# Reading a nanobody interface, mutation by mutation

Our target is a CASTOR ACT domain-containing protein.

Target sequence: MTLELLQPELSVCKVSDTAGIDLTQDLYFIGKTDEELSLVCRTEYVPPVTEAREDGWRAFRIAGTLDFSLVGVLAPLAGLLAERRISIFAVSTYNTDYILVRSAEVETAVAALGEGGYEVVRDG

Starting nanobody, numbered sequentially rather than by an antibody scheme: QLQLVESGGGLVQAGGSLRLSCTASGSSDAMGWFRQGPGKEREFVAVIDTSGGDTYYVDSVKGRFTISRDNAKNTLYLQMNSLKSEDTAVYYCAAYKFTFPLEIYWGKGTRVTVSS

Structure prediction before any mutation:
Amino acid sequence: MTLELLQPELSVCKVSDTAGIDLTQDLYFIGKTDEELSLVCRTEYVPPVTEAREDGWRAFRIAGTLDFSLVGVLAPLAGLLAERRISIFAVSTYNTDYILVRSAEVETAVAALGEGGYEVVRDG
Amino acid sequence: QLQLVESGGGLVQAGGSLRLSCTASGSSDAMGWFRQGPGKEREFVAVIDTSGGDTYYVDSVKGRFTISRDNAKNTLYLQMNSLKSEDTAVYYCAAYKFTFPLEIYWGKGTRVTVSS
């Protein structure tokens, strides 16, 4: 299984509404629940006003199109990274999963994934 | 803090069977089994979502191991058949909460020894 390490630095945010979000950008996730409105996007596109933000994330994307099965893909990866004390934030889309790690932990995560038999593409 | 207690490990001859259990103190989004053999890294074995519909296995155990869950008892099972010496390991129960960040809780493990 191949993962792509995406180039941009990402931020995870809590926002009050969508008015400040640039929806023309090529990578973002918006999650709305009864308790919060969450935004994940490139750090340079974070709205000027947020309720909370956490900078310093990088994303791995599972290459190709997956069966829609978060558990079968995510559980092995999360367990592998957790053994090395790497926290993740996961987002599933229709086609694939995105696994976010702290920027400071990227090199440790790449090494752990390689030892687990995953291929990581970094320039792609 | 989610608590996980494994049981059912032991000594078994190759070709034999064992059933592992893991009781959880609370709810989770998925549960699974990992194992760590002598001198090896901990490796994924199997996972099941909380609905009990979707299961996934590492290739080396497909067709021999069956993961299942009793939702009423918050208990995870691993039925291990046709055991091989390479299945010798400490087996760890894991529970997943799909939060930000994702949380994984581990049991203390139960030892399985397969004699040849």

Every structure and outcome here is a computed prediction, and none rests on a binding measurement.

## 1. Position 100

We begin by changing F to R at position 100 of the binder, and the mutant ranks better than the start. The phenylalanine lies against the target's V12, W57 and F89, whereas arginine keeps only F89. Elsewhere, binder Y56 gains target P76 but gives up its hydrogen bond to S69, and binder A30 and I104 lose touch with target V71 and A82, respectively. These contacts do not explain the gain. We carry R100 forward in the parent sequence, our running best.

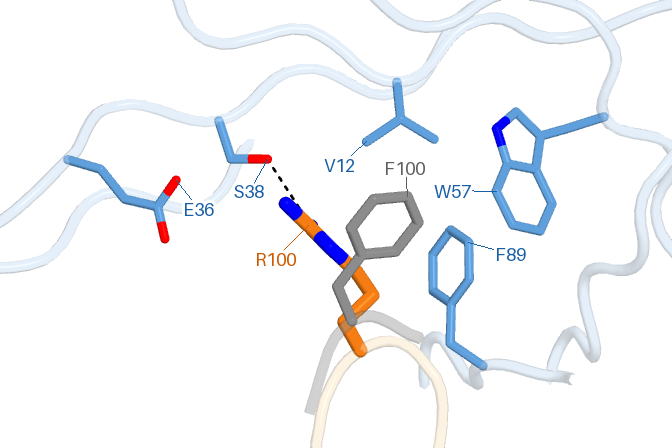
Here is F to R at position 100, with the old side chain gray, the new one orange, and target V12, E36, S38, W57 and F89 blue. In every panel, a dashed line is a polar contact in that particular model; the discussion ignores those that don't recur across predictions.

## 2. Position 49

Next comes D to I at position 49, which ranks far worse than the parent sequence. The aspartate rests against target V71, so a hydrophobic replacement might seem a natural match. Yet the mutant cannot be placed on the target with confidence. Perhaps a bulkier, beta-branched side chain does not fit here. We keep D49.

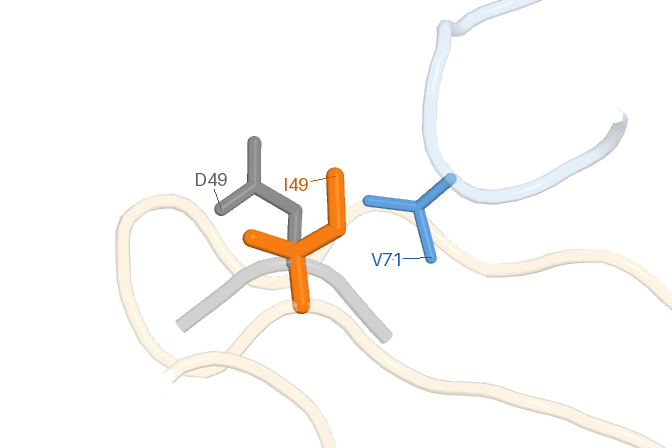
D to I at position 49 is shown beside target V71.

## 3. Position 100

With R to L at position 100, the mutant scores below the parent sequence. Leucine touches target F89 just as arginine does, and binder I104 even regains target A82, so the contacts offer no clear reason. We might infer that arginine's length or charge matters, and R100 stays.

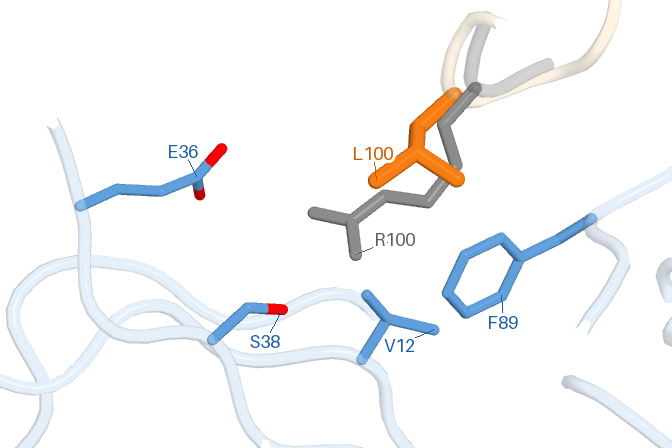
R to L at position 100 appears with target V12, E36, S38 and F89.

## 4. Positions 49 and 100

Now we pair D to Y at position 49 with R to K at position 100, and the result ranks far worse. In the parent sequence these residues meet target V71 and F89, respectively; the mutant has no reliable bound arrangement. Lysine preserves the positive charge, and replacing D49 has already proved costly, so suspicion falls on the tyrosine. We cannot separate the mutations, though, and neither is kept.

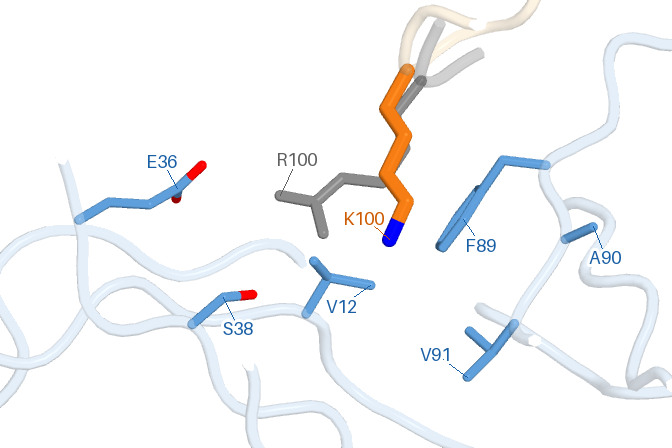
R to K at position 100 is overlaid on the earlier design's pose, with target V12, E36, S38, F89, A90 and V91.

## 5. Position 102

Changing L to F at position 102 leaves the ranking about the same. Leucine sits against L74 and A78 on a target helix, and its backbone forms a hydrogen bond with that of target I88. Phenylalanine preserves all this and adds packing against I88, F89 and A90. Notice that touching more of the target need not improve a design. The parent sequence retains L102.

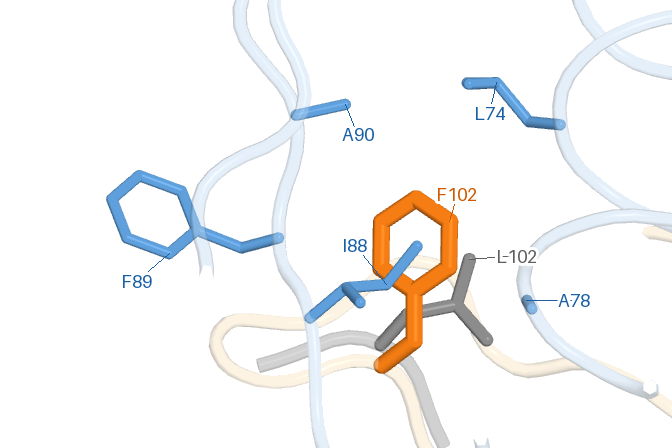
L to F at position 102 is drawn among target L74, A78, I88, F89 and A90.

## 6. Position 54

The mutation D to W at position 54 is computed to be unfavorable. Aspartate only grazes target S69 and V71, while tryptophan settles against the loop residues F68 and S69. The new contact does not explain the loss, although a large ring at the interface's edge may stay partly exposed to water, where aspartate is comfortable. We stay with D54.

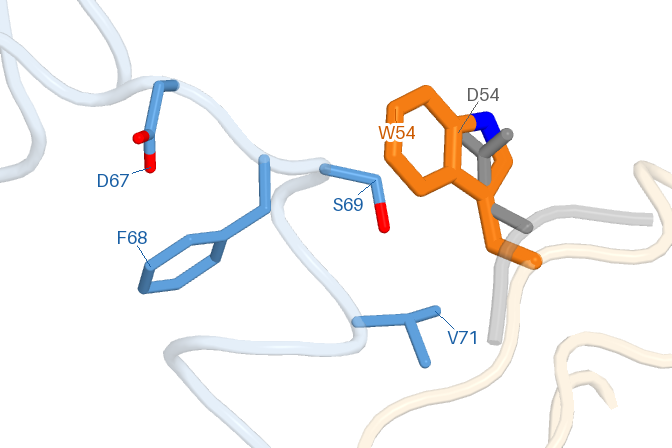
D to W at position 54 is seen with target D67, F68, S69 and V71.

## 7. Position 101

When we change P to Y at position 101, the mutant scores far below the parent sequence. Proline, in the binder's third antigen-binding loop, leans on target S87; with tyrosine, no trustworthy complex emerges. Because proline restricts the backbone, it may be holding this loop in a suitable shape. P101 remains.

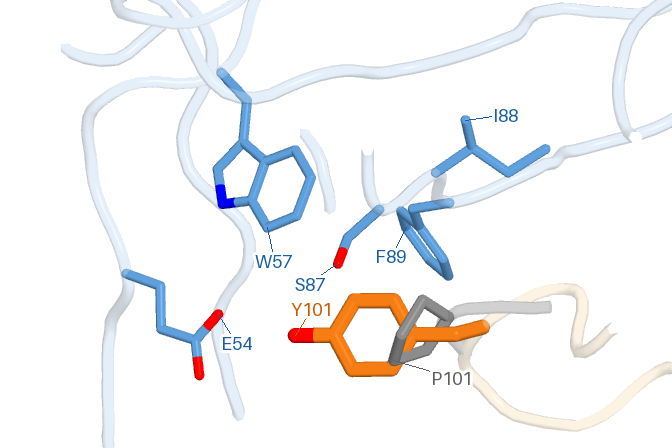
P to Y at position 101 is shown with target E54, W57, S87, I88 and F89.

## 8. Positions 56 and 96

Here we combine Y to F at position 56 with Y to F at position 96, and the pair is computed to be favorable. Each ring loses a hydroxyl. Binder F56 keeps target G72 and P76 and adds F68, while binder F96 stays against target A75 without the tyrosine's hydrogen bond to that residue's backbone. Binder F44 also reaches A75, and binder E41 is no longer near the like-charged target E83.

Less polar rings plausibly suit this largely nonpolar surface, but we cannot credit either mutation alone. Both enter the parent sequence.

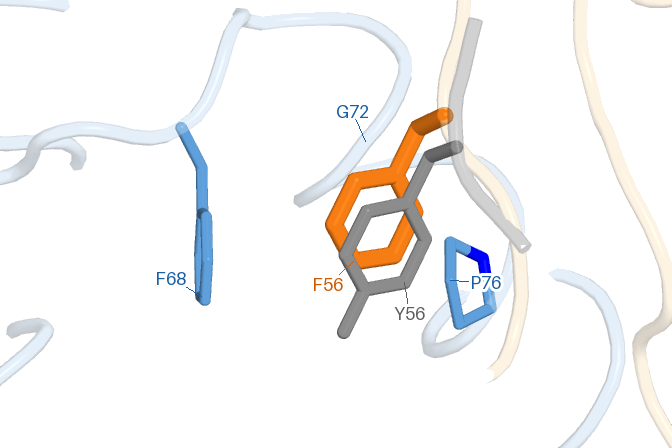
Y to F at position 56 appears beside target F68, G72 and P76.

## 9. Positions 98 and 100

Together, F to Y at position 98 and R to W at position 100 rank far worse. Binder residue 98 keeps target L74 but loses V71. In the current parent sequence, R100 touches target V12 and F89 and hydrogen-bonds to S38; tryptophan lacks that bond and lies against V40, F89 and V91. Binder F44 also loses target A75. The cost could come from a hydroxyl in a hydrophobic patch, from losing arginine, or from both. We adopt neither mutation.

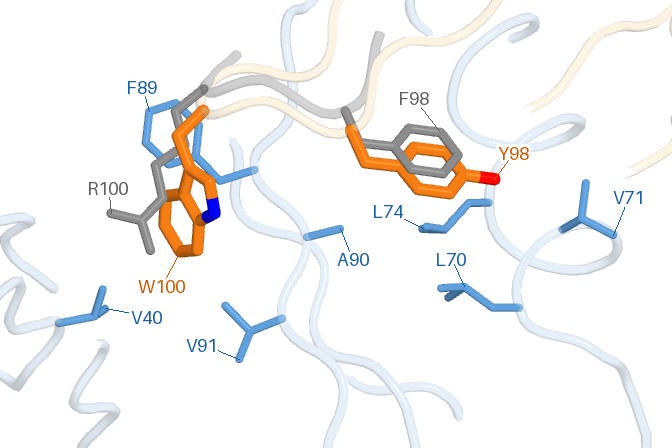
F to Y at position 98 and R to W at position 100 are drawn with target V40, L70, V71, L74, F89, A90 and V91.

## 10. Position 99

The mutant with T to G at position 99 scores above the parent sequence. Threonine merely brushes target F89, and glycine is just as marginal against I88 and F89, so direct contact tells us little. Glycine allows backbone angles that threonine disfavors, which may help neighboring loop residues settle. G99 joins the parent sequence.

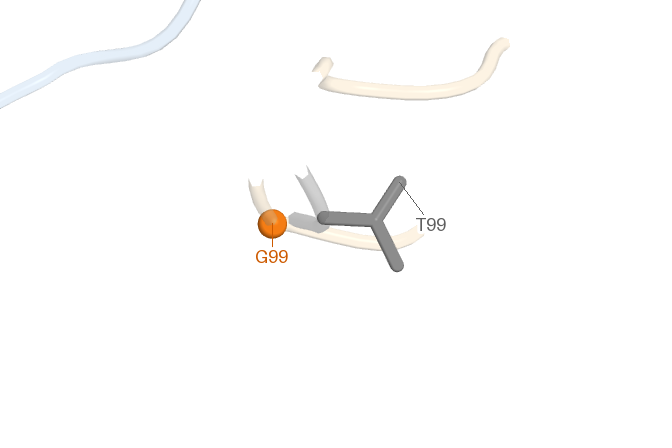
T to G at position 99 is shown with no target residue near enough to draw.

## 11. Position 101

Now take P to E at position 101, which is computed to be strongly unfavorable. Proline's packing against target S87 gives way to glancing contacts with W57, S87, I88 and F89. Farther off, binder F98 loses target L74, and binder E41 approaches the like-charged target E83. A new backbone hydrogen bond between binder R42 and that same E83 evidently does not compensate. The disturbance seems to spread beyond one side chain, and we keep proline.

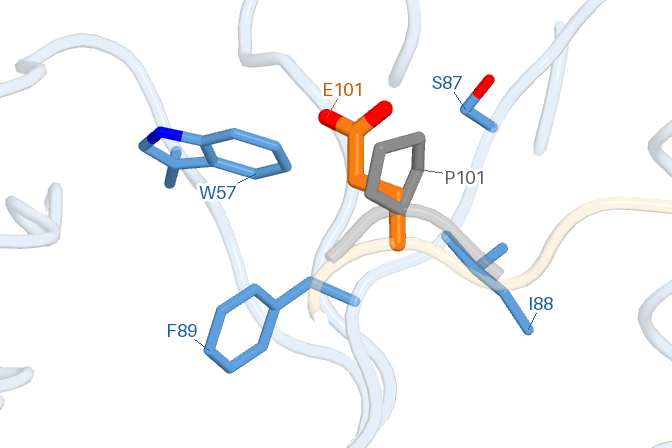
P to E at position 101 is pictured with target W57, S87, I88 and F89.

## 12. Position 100

Changing R to N at position 100 ranks worse. In the parent sequence, now carrying G99, arginine lies against target V12 and F89 and forms a salt bridge with E54 on a target strand. Asparagine retains only F89. It is probably too short to span this site, and it has no charge to pair with the glutamate. R100 stays.

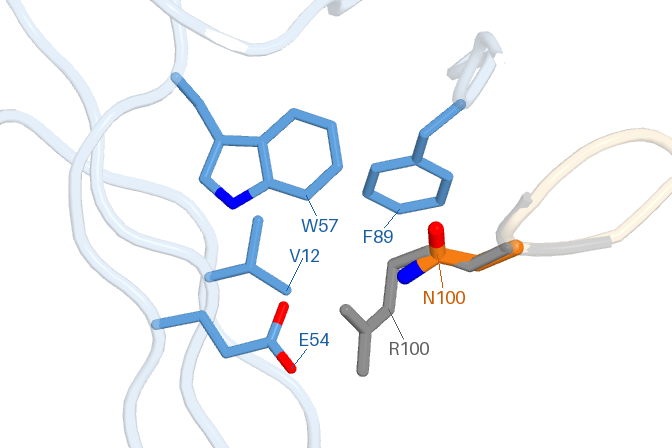
R to N at position 100 appears with target V12, E54, W57 and F89.

## 13. Positions 100 and 104

We next combine R to M at position 100 with I to L at position 104, and this mutant scores below the parent sequence. Methionine preserves the contacts with target V12 and F89 but cannot form the salt bridge to E54. Leucine meets target A78 as isoleucine does, and binder F96 now reaches A78 too. The lost charge is a plausible cause, though the pairing leaves that open. Neither mutation goes forward.

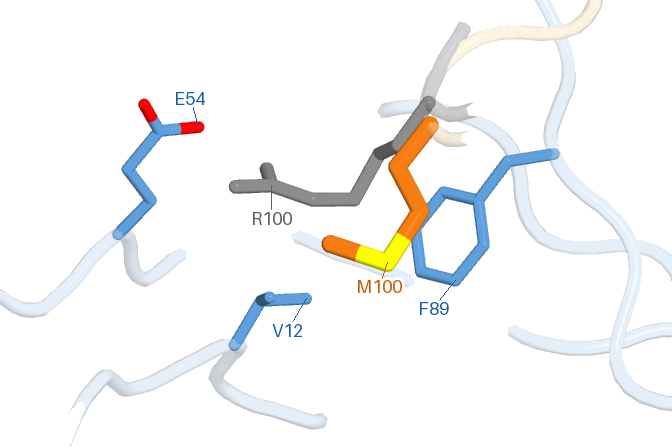
R to M at position 100 is shown beside target V12, E54 and F89.

## 14. Position 101

With P to V at position 101, the design ranks far worse. Valine is nonpolar and close to proline in size, yet it loses target S87 and only skims I88. Again binder F98 leaves target L74, and binder E41 nears target E83. This suggests that proline's backbone geometry matters more than its size, so the parent sequence is unchanged.

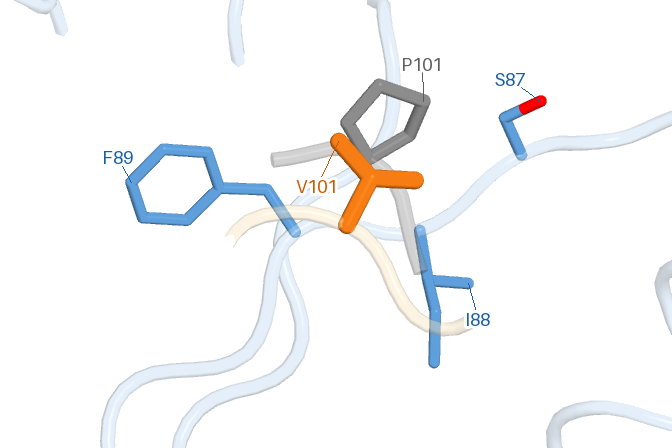
P to V at position 101 is drawn with target S87, I88 and F89.

## 15. Position 101

The mutation P to T at position 101 scores far below the parent sequence. Threonine does find packing, against target I88 and F89 in place of S87. But we see the same loss between binder F98 and target L74, and the same approach of binder E41 to target E83. Local contact apparently cannot replace the shape proline gives the loop. We retain P101.

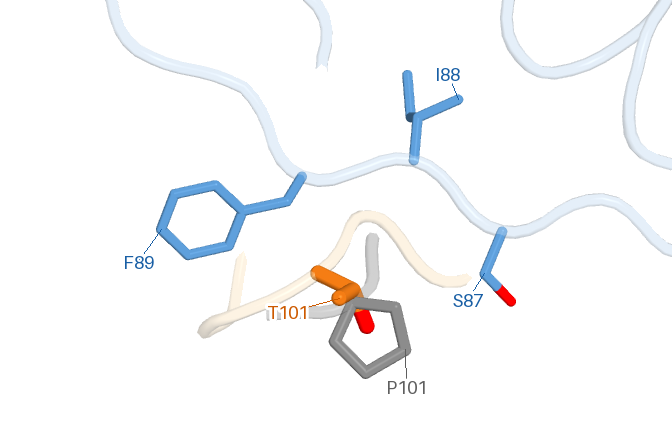
P to T at position 101 is seen alongside target S87, I88 and F89.

## 16. Position 56

Changing F to I at position 56 is computed to be unfavorable. Phenylalanine spans target F68, G72 and P76, while isoleucine reaches only G72. Both are hydrophobic, so the ring's breadth and reach probably make the difference. F56 stays.

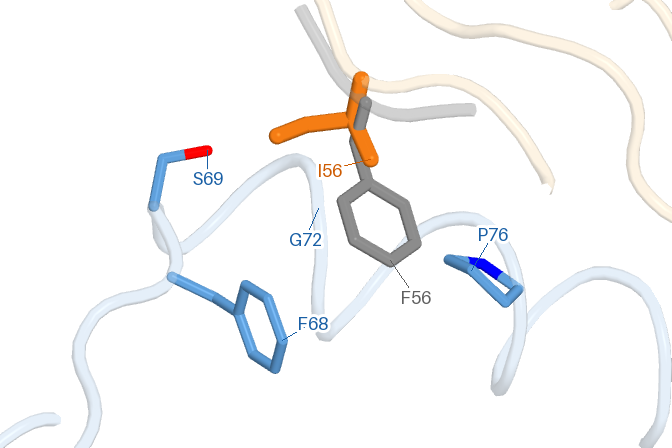
F to I at position 56 appears with target F68, S69, G72 and P76.

## What this target wants from a binder

The best design overall is mutant 10, which carries Y to F at position 56, Y to F at position 96, T to G at position 99 and F to R at position 100. It ranks far better than the start, and its predicted interface is moderately confident.

Final sequence: QLQLVESGGGLVQAGGSLRLSCTASGSSDAMGWFRQGPGKEREFVAVIDTSGGDTFYVDSVKGRFTISRDNAKNTLYLQMNSLKSEDTAVYYCAAFKFGRPLEIYWGKGTRVTVSS

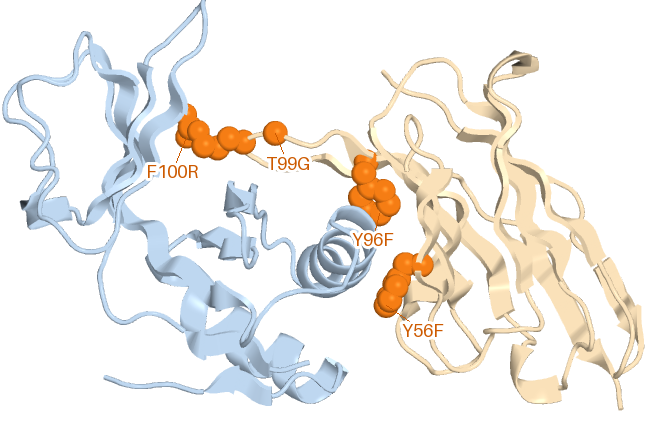
The whole final complex is shown with the target pale blue, the binder pale orange, and side chains that differ from the start as orange spheres.

The predictions favor a largely nonpolar binder face over the target's helical surface from V71 to G79. Binder F34, F44, V47, F96, F98, L102 and I104 supply much of it, while F56 extends the coverage to target F68. Phenylalanines at positions 56 and 96 are preferred to tyrosines when changed together. Position 102 accepts leucine or phenylalanine, both keeping the backbone hydrogen bond to target I88.

Around that face, the predictions favor positive charges opposite acidic residues. Binder R42 pairs with target E83, although no mutant tests it. At position 100, arginine is the favored residue, probably because it can both lie against target V12 and F89 and reach E54. On either side of it, glycine at 99 and proline at 101 appear to set the loop's shape.

As for what to avoid, the predictions argue most strongly against replacing binder P101, and against large hydrophobic residues in place of D49, though only isoleucine is tested alone there. The combination of Y98 and W100 also ranks far worse, with smaller penalties for tryptophan at 54, isoleucine at 56, and leucine or asparagine at 100. Against this target, predicted binding seems to depend on loop shape and well-placed chemistry more than on added bulk.